# Reading a minibinder interface on ferredoxin:thioredoxin reductase

Our target is a ferredoxin:thioredoxin reductase from the Asgard group, possibly a single domain of it: MKEKTAEDVSKYVKQVADKRGWILHPNDDGTLDMLVDGLKDYYNRVGYFNCPCRDSYEDMKFDRDIMCPCDYAQPDIDEFGRCYCALFLDPDFDFKVEIEMIPERRPEEKW

Our starting design is an 82-residue minibinder: KKEELKELIYEILEFVKESGSYINYEAQFEYHIENDLDSEEALDEAIDEVEEEIEELKKGKYTLDERFDRLDKIADKIKELQ

Here is the predicted structure of the unmutated complex.
């Protein structure tokens, strides 16, 4: 398995966003860089892209629903304009509204 | 050969399309095919692996979780071939 750089991971998240019709978090305050680094560090440790904001089992079988982009991203973007980690946003996201944490959509039995 | 492998990936993903996790598997496979499989030999081995798993899944013996377990085997093979 080859290690990924931040540039490699930025390419991945851009490809995901473009295919889904989402936009990436603006990097005005370094948030995108931090999320990309989290994805990179996780990938280089365990070998797949996983949610940077959730605890991991480090096993694809138990992380299947939270591998990035997670199962919950589209419904969260539909309802709140953002996914749980805020990596992906609705293209019409209103940045004048204060971004608040959204509730966890993942069923408790998978936590 | 990358396009051939992607078409096989799209075919095998039909076996898990009832799950929301289909989307992340598709994204990660597409990314690895484009960026991590550079030799014709690696592409040929990945193609053979996916073709074998498609034939196995066609037997209809597997639960959804077991079908994903087979996709995980392909993901592991692709990591090996990098």
């Amino acid at each position: 398995m080859k290690e990924k750089t931040a540039e490699d991971v930025s390419k991945y998240v851009k490809q995901v966003a473009d295919k889904r019709g989402w936009i990436l978090h603006p990097n005005d305050d370094g948030t995108l860089d931090m999320l990309v680094d989290g994805l990179k560090d996780y990938y280089n440790r365990v070998g797949y892209f996983n949610c940077p904001c959730r605890d991991s089992y480090e096993d694809m079988k138990f992380d299947r629903d939270i591998m990035c982009p997670c199962d919950y991203a589209q419904p969260d973007i539909d309802e709140f304009g953002r996914c749980y980690c805020a990596l992906f946003l609705d293209p019409d996201f209103d940045f004048k509204v204060e971004i608040e944490m959204i509730p966890e959509r993942r069923p408790e039995e998978k936590w | 050969k990358k396009e051939e492998l992607k078409e096989l990936i799209y075919e095998i993903l039909e076996f898990v399309k009832e799950s929301g996790s289909y989307i992340n598997y598709e994204a990660q496979f597409e990314y690895h095919i484009e960026n991590d499989l550079d030799s014709e030999e690696a592409l040929d081995e990945a193609i053979d692996e996916v073709e074998e798993e498609i034939e196995e899944l066609k037997k209809g013996k597997y639960t959804l979780d077991e079908r994903f377990d087979r996709l995980d085997k392909i993901a592991d093979k692709i990591k090996e071939l990098q």

The binder's helix 2 runs past target D71, P69, K19, Y12, F49 and K4. Its helix 4 faces target M60, K61 and R64, and reaches M1. Every structure and binding effect here comes from computation, with nothing measured.

We compare each mutant with the reference, the best design so far. Substituted positions always belong to the binder.

## Along helix 2

We begin with N to F at position 24, H to W at 32 and D to Y at 36. N24 hydrogen-bonds to the backbone of target R64, H32 rests on target Y43, and D36 pairs with target K4. The predicted binding verdict is strongly unfavorable. F24 lies against target F49 and M67, but W32 finds no stable partner and Y36 only grazes the surface. The added bulk apparently cannot repay a lost hydrogen bond and salt bridge.

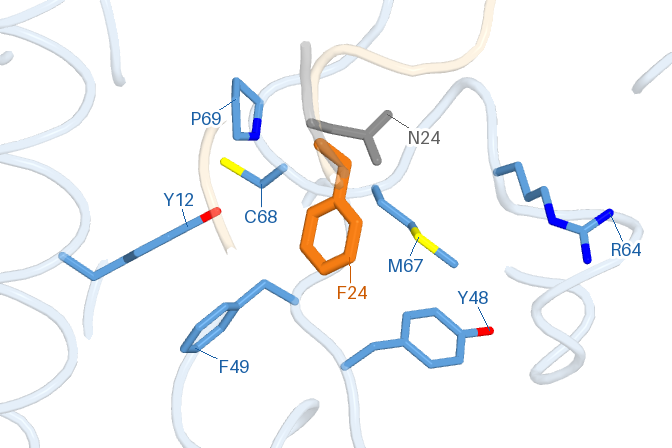
N to F at position 24 near target F49, R64 and M67, with the old side chain gray, the new one orange and target residues blue. These views use one predicted model apiece and draw its polar contacts as dashes; the text follows the consensus of the predictions, so the two can differ.

Now take A to G at position 27, E to R at 30 and K to E at 79. A27 touches target Y12, E30 pairs with target K19, and K79 lies along target M1 and G47. Set against the reference, this mutant is predicted to be a much weaker binder. E79 hydrogen-bonds to target Y43, while G27 and R30 hardly make contact. Target K19 loses both its salt bridges, plausibly because a positive charge now sits beside it.

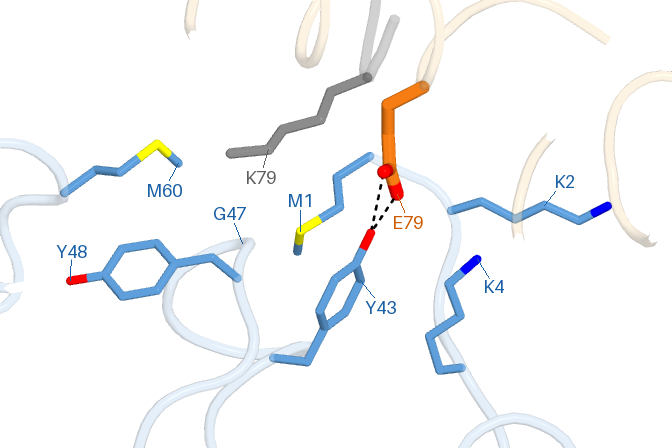
K to E at position 79 near target M1, Y43 and G47.

Next come N to K at position 35 and D to L at 36. N35 hydrogen-bonds to target K11, and D36 pairs with target K4. The model expects binding to fall sharply. It cannot place this binder reliably, so we have no new contacts to read. Adding a positive charge and removing an acid probably suits those two target lysines poorly.

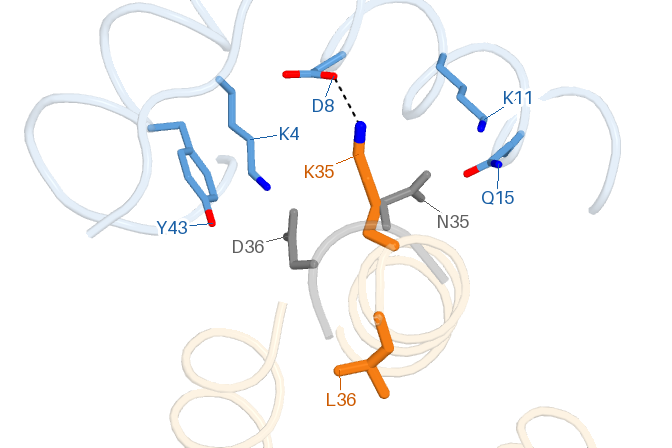
N to K at position 35 and D to L at 36 near target K4 and K11.

We can also change length and keep charge, with E to D at position 26 and D to E at 36. The original acids pair with target K19 and K4, respectively. Predicted binding drops steeply. D26 switches to target R20, while E36 keeps its partner but approaches target D8, a like charge. Reach may matter as well as charge.

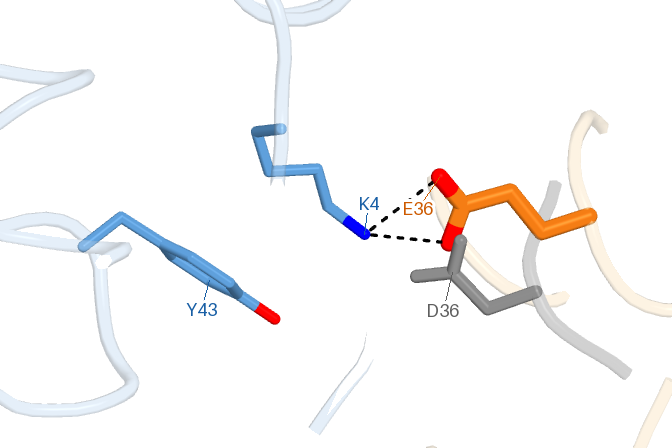
D to E at position 36 near target K4 and Y43.

## Helix 4 and the start of helix 2

Consider D to W at position 69 and D to F at 72. Both aspartates pair with target R64; D69 also reaches target K61, and D72 touches target M60. This pair is worth a look, because it severely impairs predicted binding. F72 settles against all three target residues, but W69 has no lasting contact. Nonpolar packing seems a poor replacement for salt bridges on this positive patch.

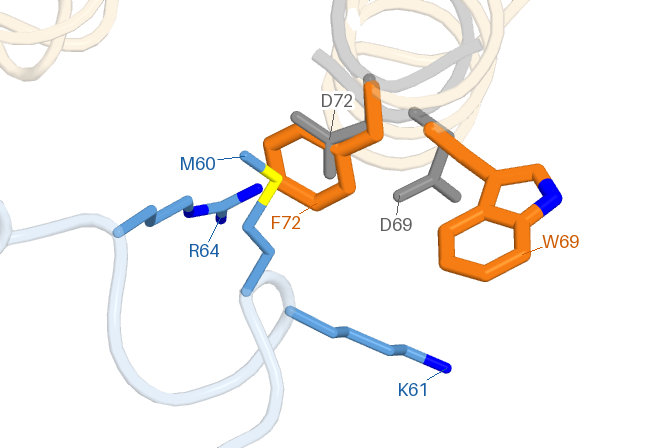
D to W at position 69 and D to F at 72 near target M60, K61 and R64.

Here we have G to P at position 20 and K to V at 79. G20 skims target D71, while K79 touches and hydrogen-bonds to target M1 and G47. This mutant should bind more tightly, by prediction, and it becomes the reference. P20 rests on target D71, and V79 stays against target M1 without the hydrogen bonds. Elsewhere, binder A75 meets target M60 and binder Q82 bonds to target Y43. Proline may steady the start of the helix, and valine may fit compactly, but we cannot divide the credit.

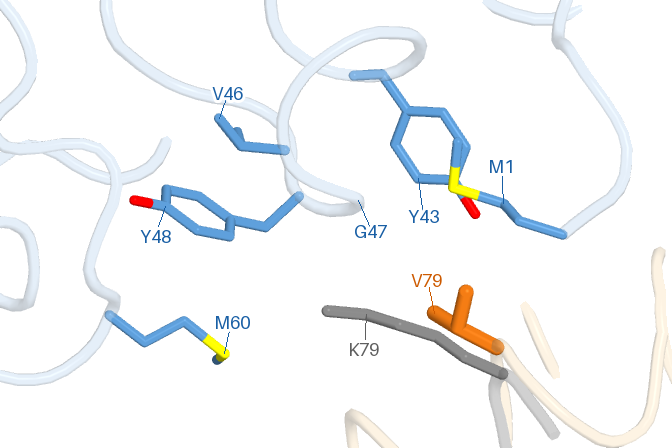
K to V at position 79 near target M1, Y43 and G47.

With both carried forward, we look at N to I at position 24 and F to D at 68. N24 bonds to the backbone of target R64 and M67, and F68 leans on target R64. The computed verdict is heavily unfavorable. I24 nestles against target M67, C68 and P69, and D68 still touches the arginine, without a salt bridge. Isoleucine has no side-chain hydrogen bonds to offer, and binder S21 also loses its bonds to target D71. Both losses probably contribute.

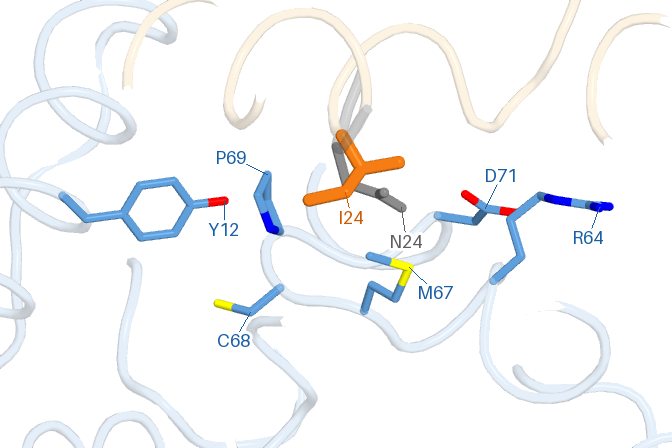
N to I at position 24 near target R64, M67, C68 and P69.

## Around target Y12

Take A to V at position 27, D to E at 36 and D to I at 65. A27 touches target Y12, and the aspartates pair with target K4 and R64, respectively. Against the reference, this is a far weaker binder in the model. V27 spreads its contact to target V16, K19 and P69, and E36 keeps its salt bridge, but I65 disengages. Binder Q28 also lets go of target F49. The lost salt bridge may matter, or valine may nudge the helix out of place.

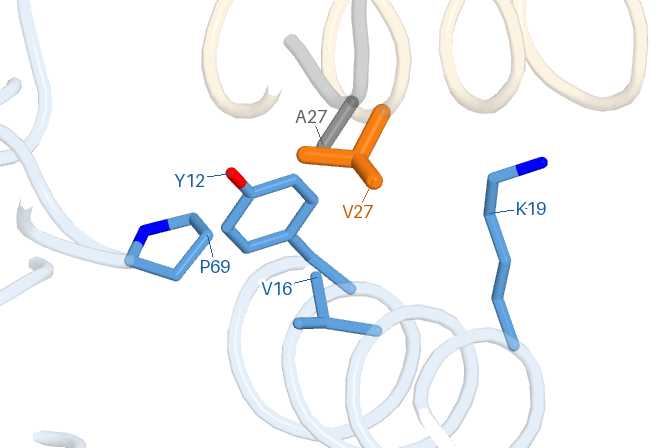
A to V at position 27 near target Y12, V16, K19 and P69.

Now come E to I at position 26, Q to W at 28 and D to S at 69. E26 pairs with target K19, and D69 with target K61 and R64. Q28 touches target Y12 and bonds to the backbone of target F49 and C68. The model expects a large fall in binding. I26 has no regular partner, S69 scarcely reaches target R64, and W28 brushes its surroundings without settling. Trading specific polar interactions for glancing contact is the likely cost.

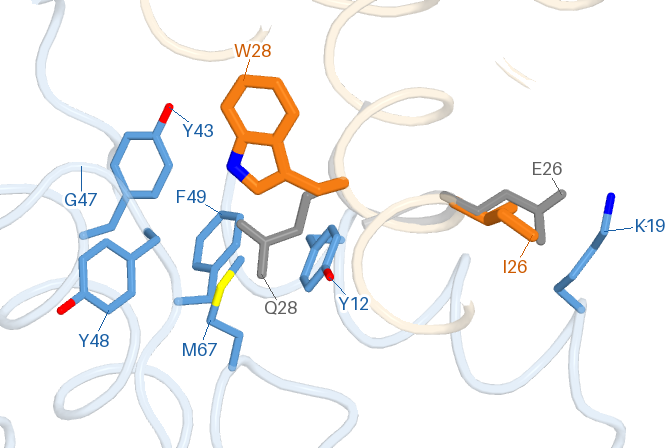
Q to W at position 28 and E to I at 26 near target Y12, K19 and F49.

We try Y to N at position 31 with D to I at 72. Y31 lies against target K4, Y12 and F49 and bonds to the backbone of target D8. D72 touches target M60 and pairs with target R64. Binding drops sharply, per the model. N31 bonds to target K4 and still touches Y12, while I72 rests on target M60 and K61. Losing both the ring's broad surface and a salt bridge could explain it.

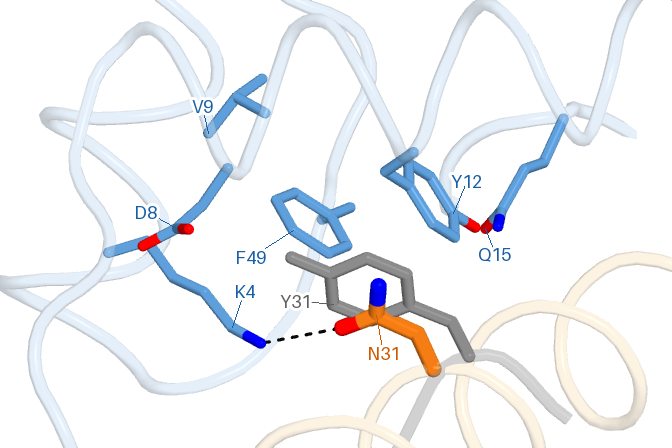
Y to N at position 31 near target K4, D8, Y12 and F49.

Next are A to D at position 27 and H to L at 32, where the old residues touch target Y12 and Y43, respectively. This mutant deserves a look, because it impairs predicted binding despite new salt bridges. D27 pairs with target K19 and R20 and touches V16, but leaves Y12. L32 only brushes target Y43. The new charge pairs apparently do not make up for weaker contact with the two tyrosines.

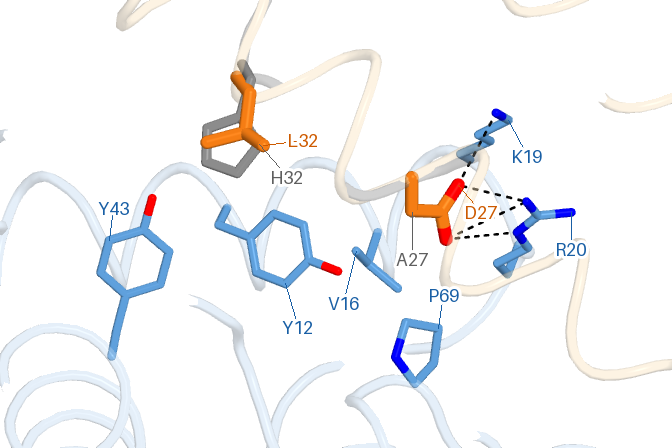
A to D at position 27 and H to L at 32 near target Y12, K19, R20 and Y43.

## Near target D71 and P69

Consider S to H at position 21, H to S at 32 and D to E at 72. S21 bonds to target D71 through both backbone and side chain, H32 touches target Y43, and D72 meets target M60 and R64. This mutant is expected to bind less tightly than the reference. H21 adds packing on target R64, D65 and D71 but loses the backbone bond. S32 falls out of contact, while E72 keeps the same partners. The losses at 21 and 32 are the likelier causes.

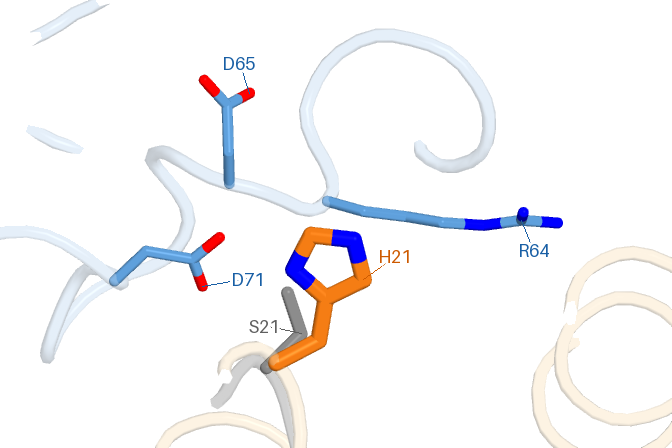
S to H at position 21 near target R64, D65 and D71.

Now take S to T at position 21, Y to K at 22 and F to L at 68. S21 has those bonds to target D71, Y22 has no consistent partner, and F68 leans on target R64. The predicted verdict is favorable, and all three substitutions enter the reference. T21 keeps both bonds and also touches target R64, L68 stays on that arginine, and K22 remains unengaged. Binder A27 now reaches target P69 too. Threonine may help by adding a methyl group while keeping the hydroxyl, though no mutant isolates it.

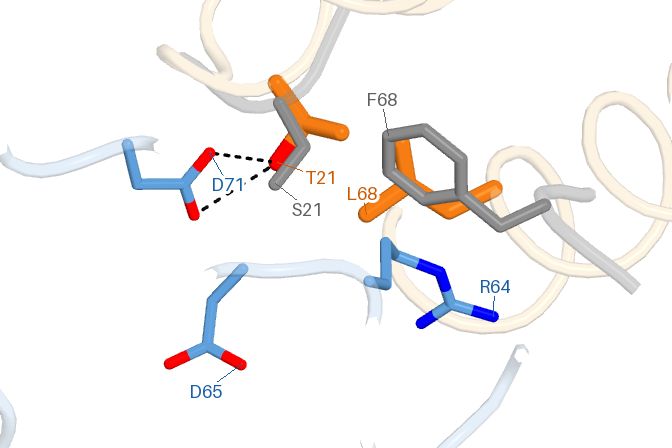
S to T at position 21 and F to L at 68 near target R64, D65 and D71.

From there we make I to G at position 23, A to K at 27 and E to L at 30. I23 rests on target R20, A27 touches target Y12 and P69, and E30 pairs with target K19. Beside the reference, this is predicted to be a much weaker binder. No trustworthy bound arrangement emerges. Glycine may loosen the helix, lysine may crowd a close contact, and leucine cannot form a salt bridge.

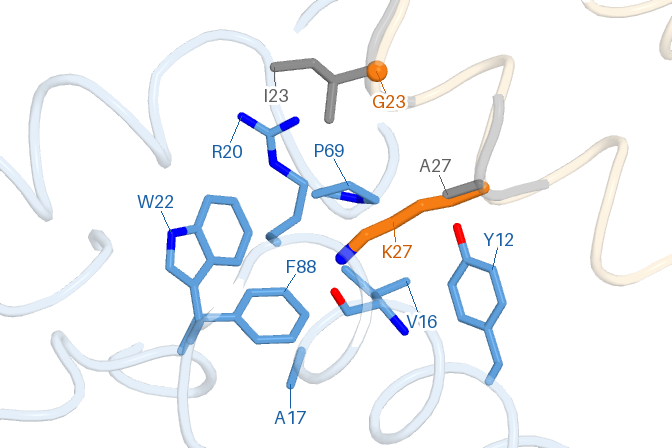
A to K at position 27 and I to G at 23, laid onto the earlier design's pose, near target Y12, R20 and P69.

Next come P to A at position 20, N to S at 24 and Y to Q at 31. P20 touches target D71, N24 now bonds to the backbone of target M67 and C68, and Y31 spans target K4, D8, Y12 and F49. The model expects binding to fall a long way. A20 keeps its contact, and S24 touches target M67 and P69 without hydrogen bonds. Q31 still meets target Y12 and F49 but bonds to K4 in place of D8. The lost bonds to the target's backbone are plausible causes.

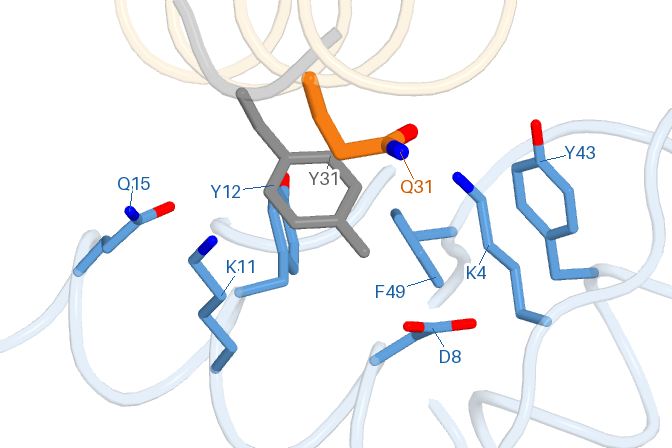
Y to Q at position 31 near target K4, D8, Y12 and F49.

## The flanks of the site

We try D to Y at position 65 and V to M at 79. D65 pairs with target K61 and R64, and V79 rests on target M1. Modelled binding drops heavily. Y65 finds no stable contact, M79 only grazes target M1, and binder D69 also loses target K61. As with isoleucine at 65, removing the acid probably weakens the hold on this positive patch.

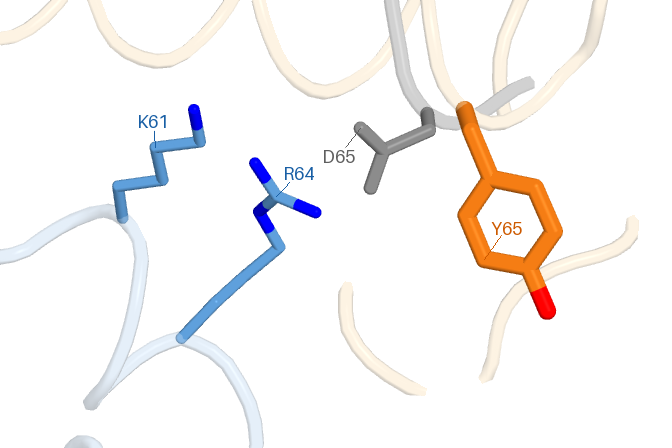
D to Y at position 65 near target K61 and R64.

Take P to R at position 20 and Y to V at 31. P20 sits on target D71, and Y31 spans target K4, D8, Y12 and F49. This one merits a look, because it greatly impairs computed binding. The arginine hardly touches target D71, despite their opposite charges. V31 meets only target Y12 and Q15. Like asparagine and glutamine, valine seems unable to combine tyrosine's packing with its bond to the target backbone.

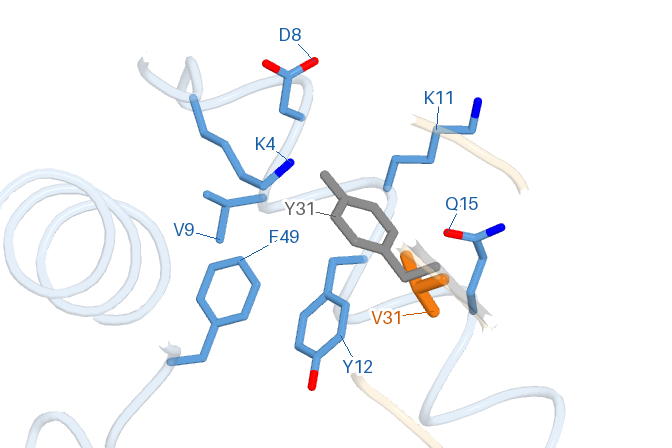
Y to V at position 31 near target Y12, Q15 and F49.

Now we have I to L at position 23, D to N at 65 and D to K at 69. I23 rests on target R20, and both aspartates pair with target K61 and R64. By prediction, this mutant should bind less tightly than the reference. L23 keeps its contact, while N65 and K69 only skim target R64. Since asparagine is close to aspartate in shape, the missing negative charges are the likely explanation.

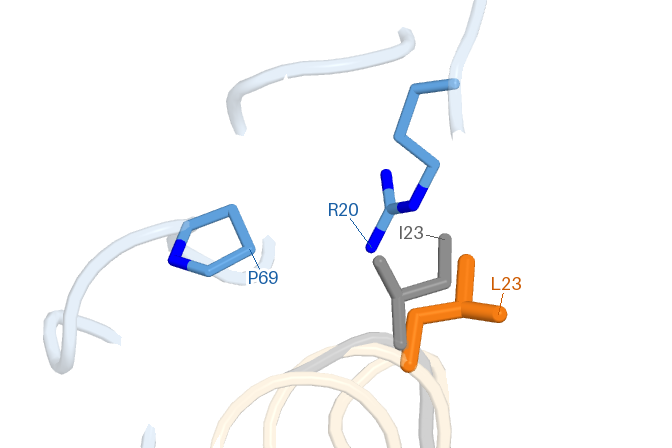
I to L at position 23 near target R20 and P69.

Consider D to R at position 36 and V to S at 79, where the old residues meet target K4 and M1, respectively. The predicted verdict is unfavorable. R36 pairs with target D8 but sits near the like charge of target K4. S79 leaves target M1 and just brushes Y43, and binder Y31 slips off target K4 and F49. Repulsion and lost packing probably outweigh the new salt bridge.

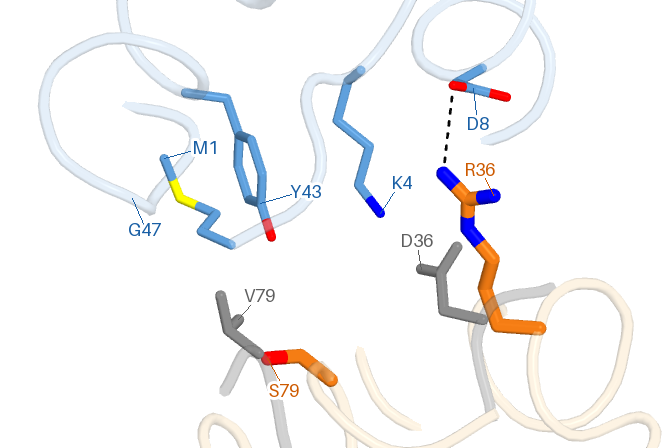
D to R at position 36 and V to S at 79 near target M1, K4, D8 and Y43.

## The whole interface

The best design carries G to P at position 20, S to T at 21, Y to K at 22, F to L at 68 and K to V at 79. It is predicted to bind far better than the start, with a confidently modelled interface.

Its sequence is: KKEELKELIYEILEFVKESPTKINYEAQFEYHIENDLDSEEALDEAIDEVEEEIEELKKGKYTLDERLDRLDKIADKIVELQ

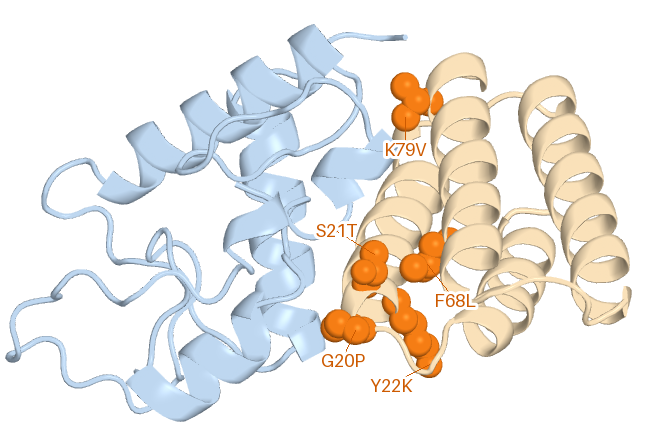
The whole final complex, with the target pale blue, the binder pale orange and side chains that differ from the start as orange spheres.

So what does this target want? Substitutions always come in groups here, so each preference is an inference.

The predictions favor acids facing the target's positive charges: binder E26 and E30 at target K19, binder D36 at target K4, and binder D65, D69 and D72 at the target's K61 and R64 patch. They also favor precise hydrogen bonds, from binder T21 to target D71, binder N24 to the backbone of target M67 and C68, and binder N35 to target K11.

For packing, they favor tyrosine at 31, against target Y12 and F49, with a small alanine at 27 and histidine at 32, against target Y43. Compact nonpolar residues suit the edges: binder P20 on target D71, binder I23 on target R20, binder L68 on target R64 and binder V79 on target M1.

The predictions argue against trading those polar partners for hydrophobic bulk, placing positive charges beside the target's lysines, and giving up the ring at 31.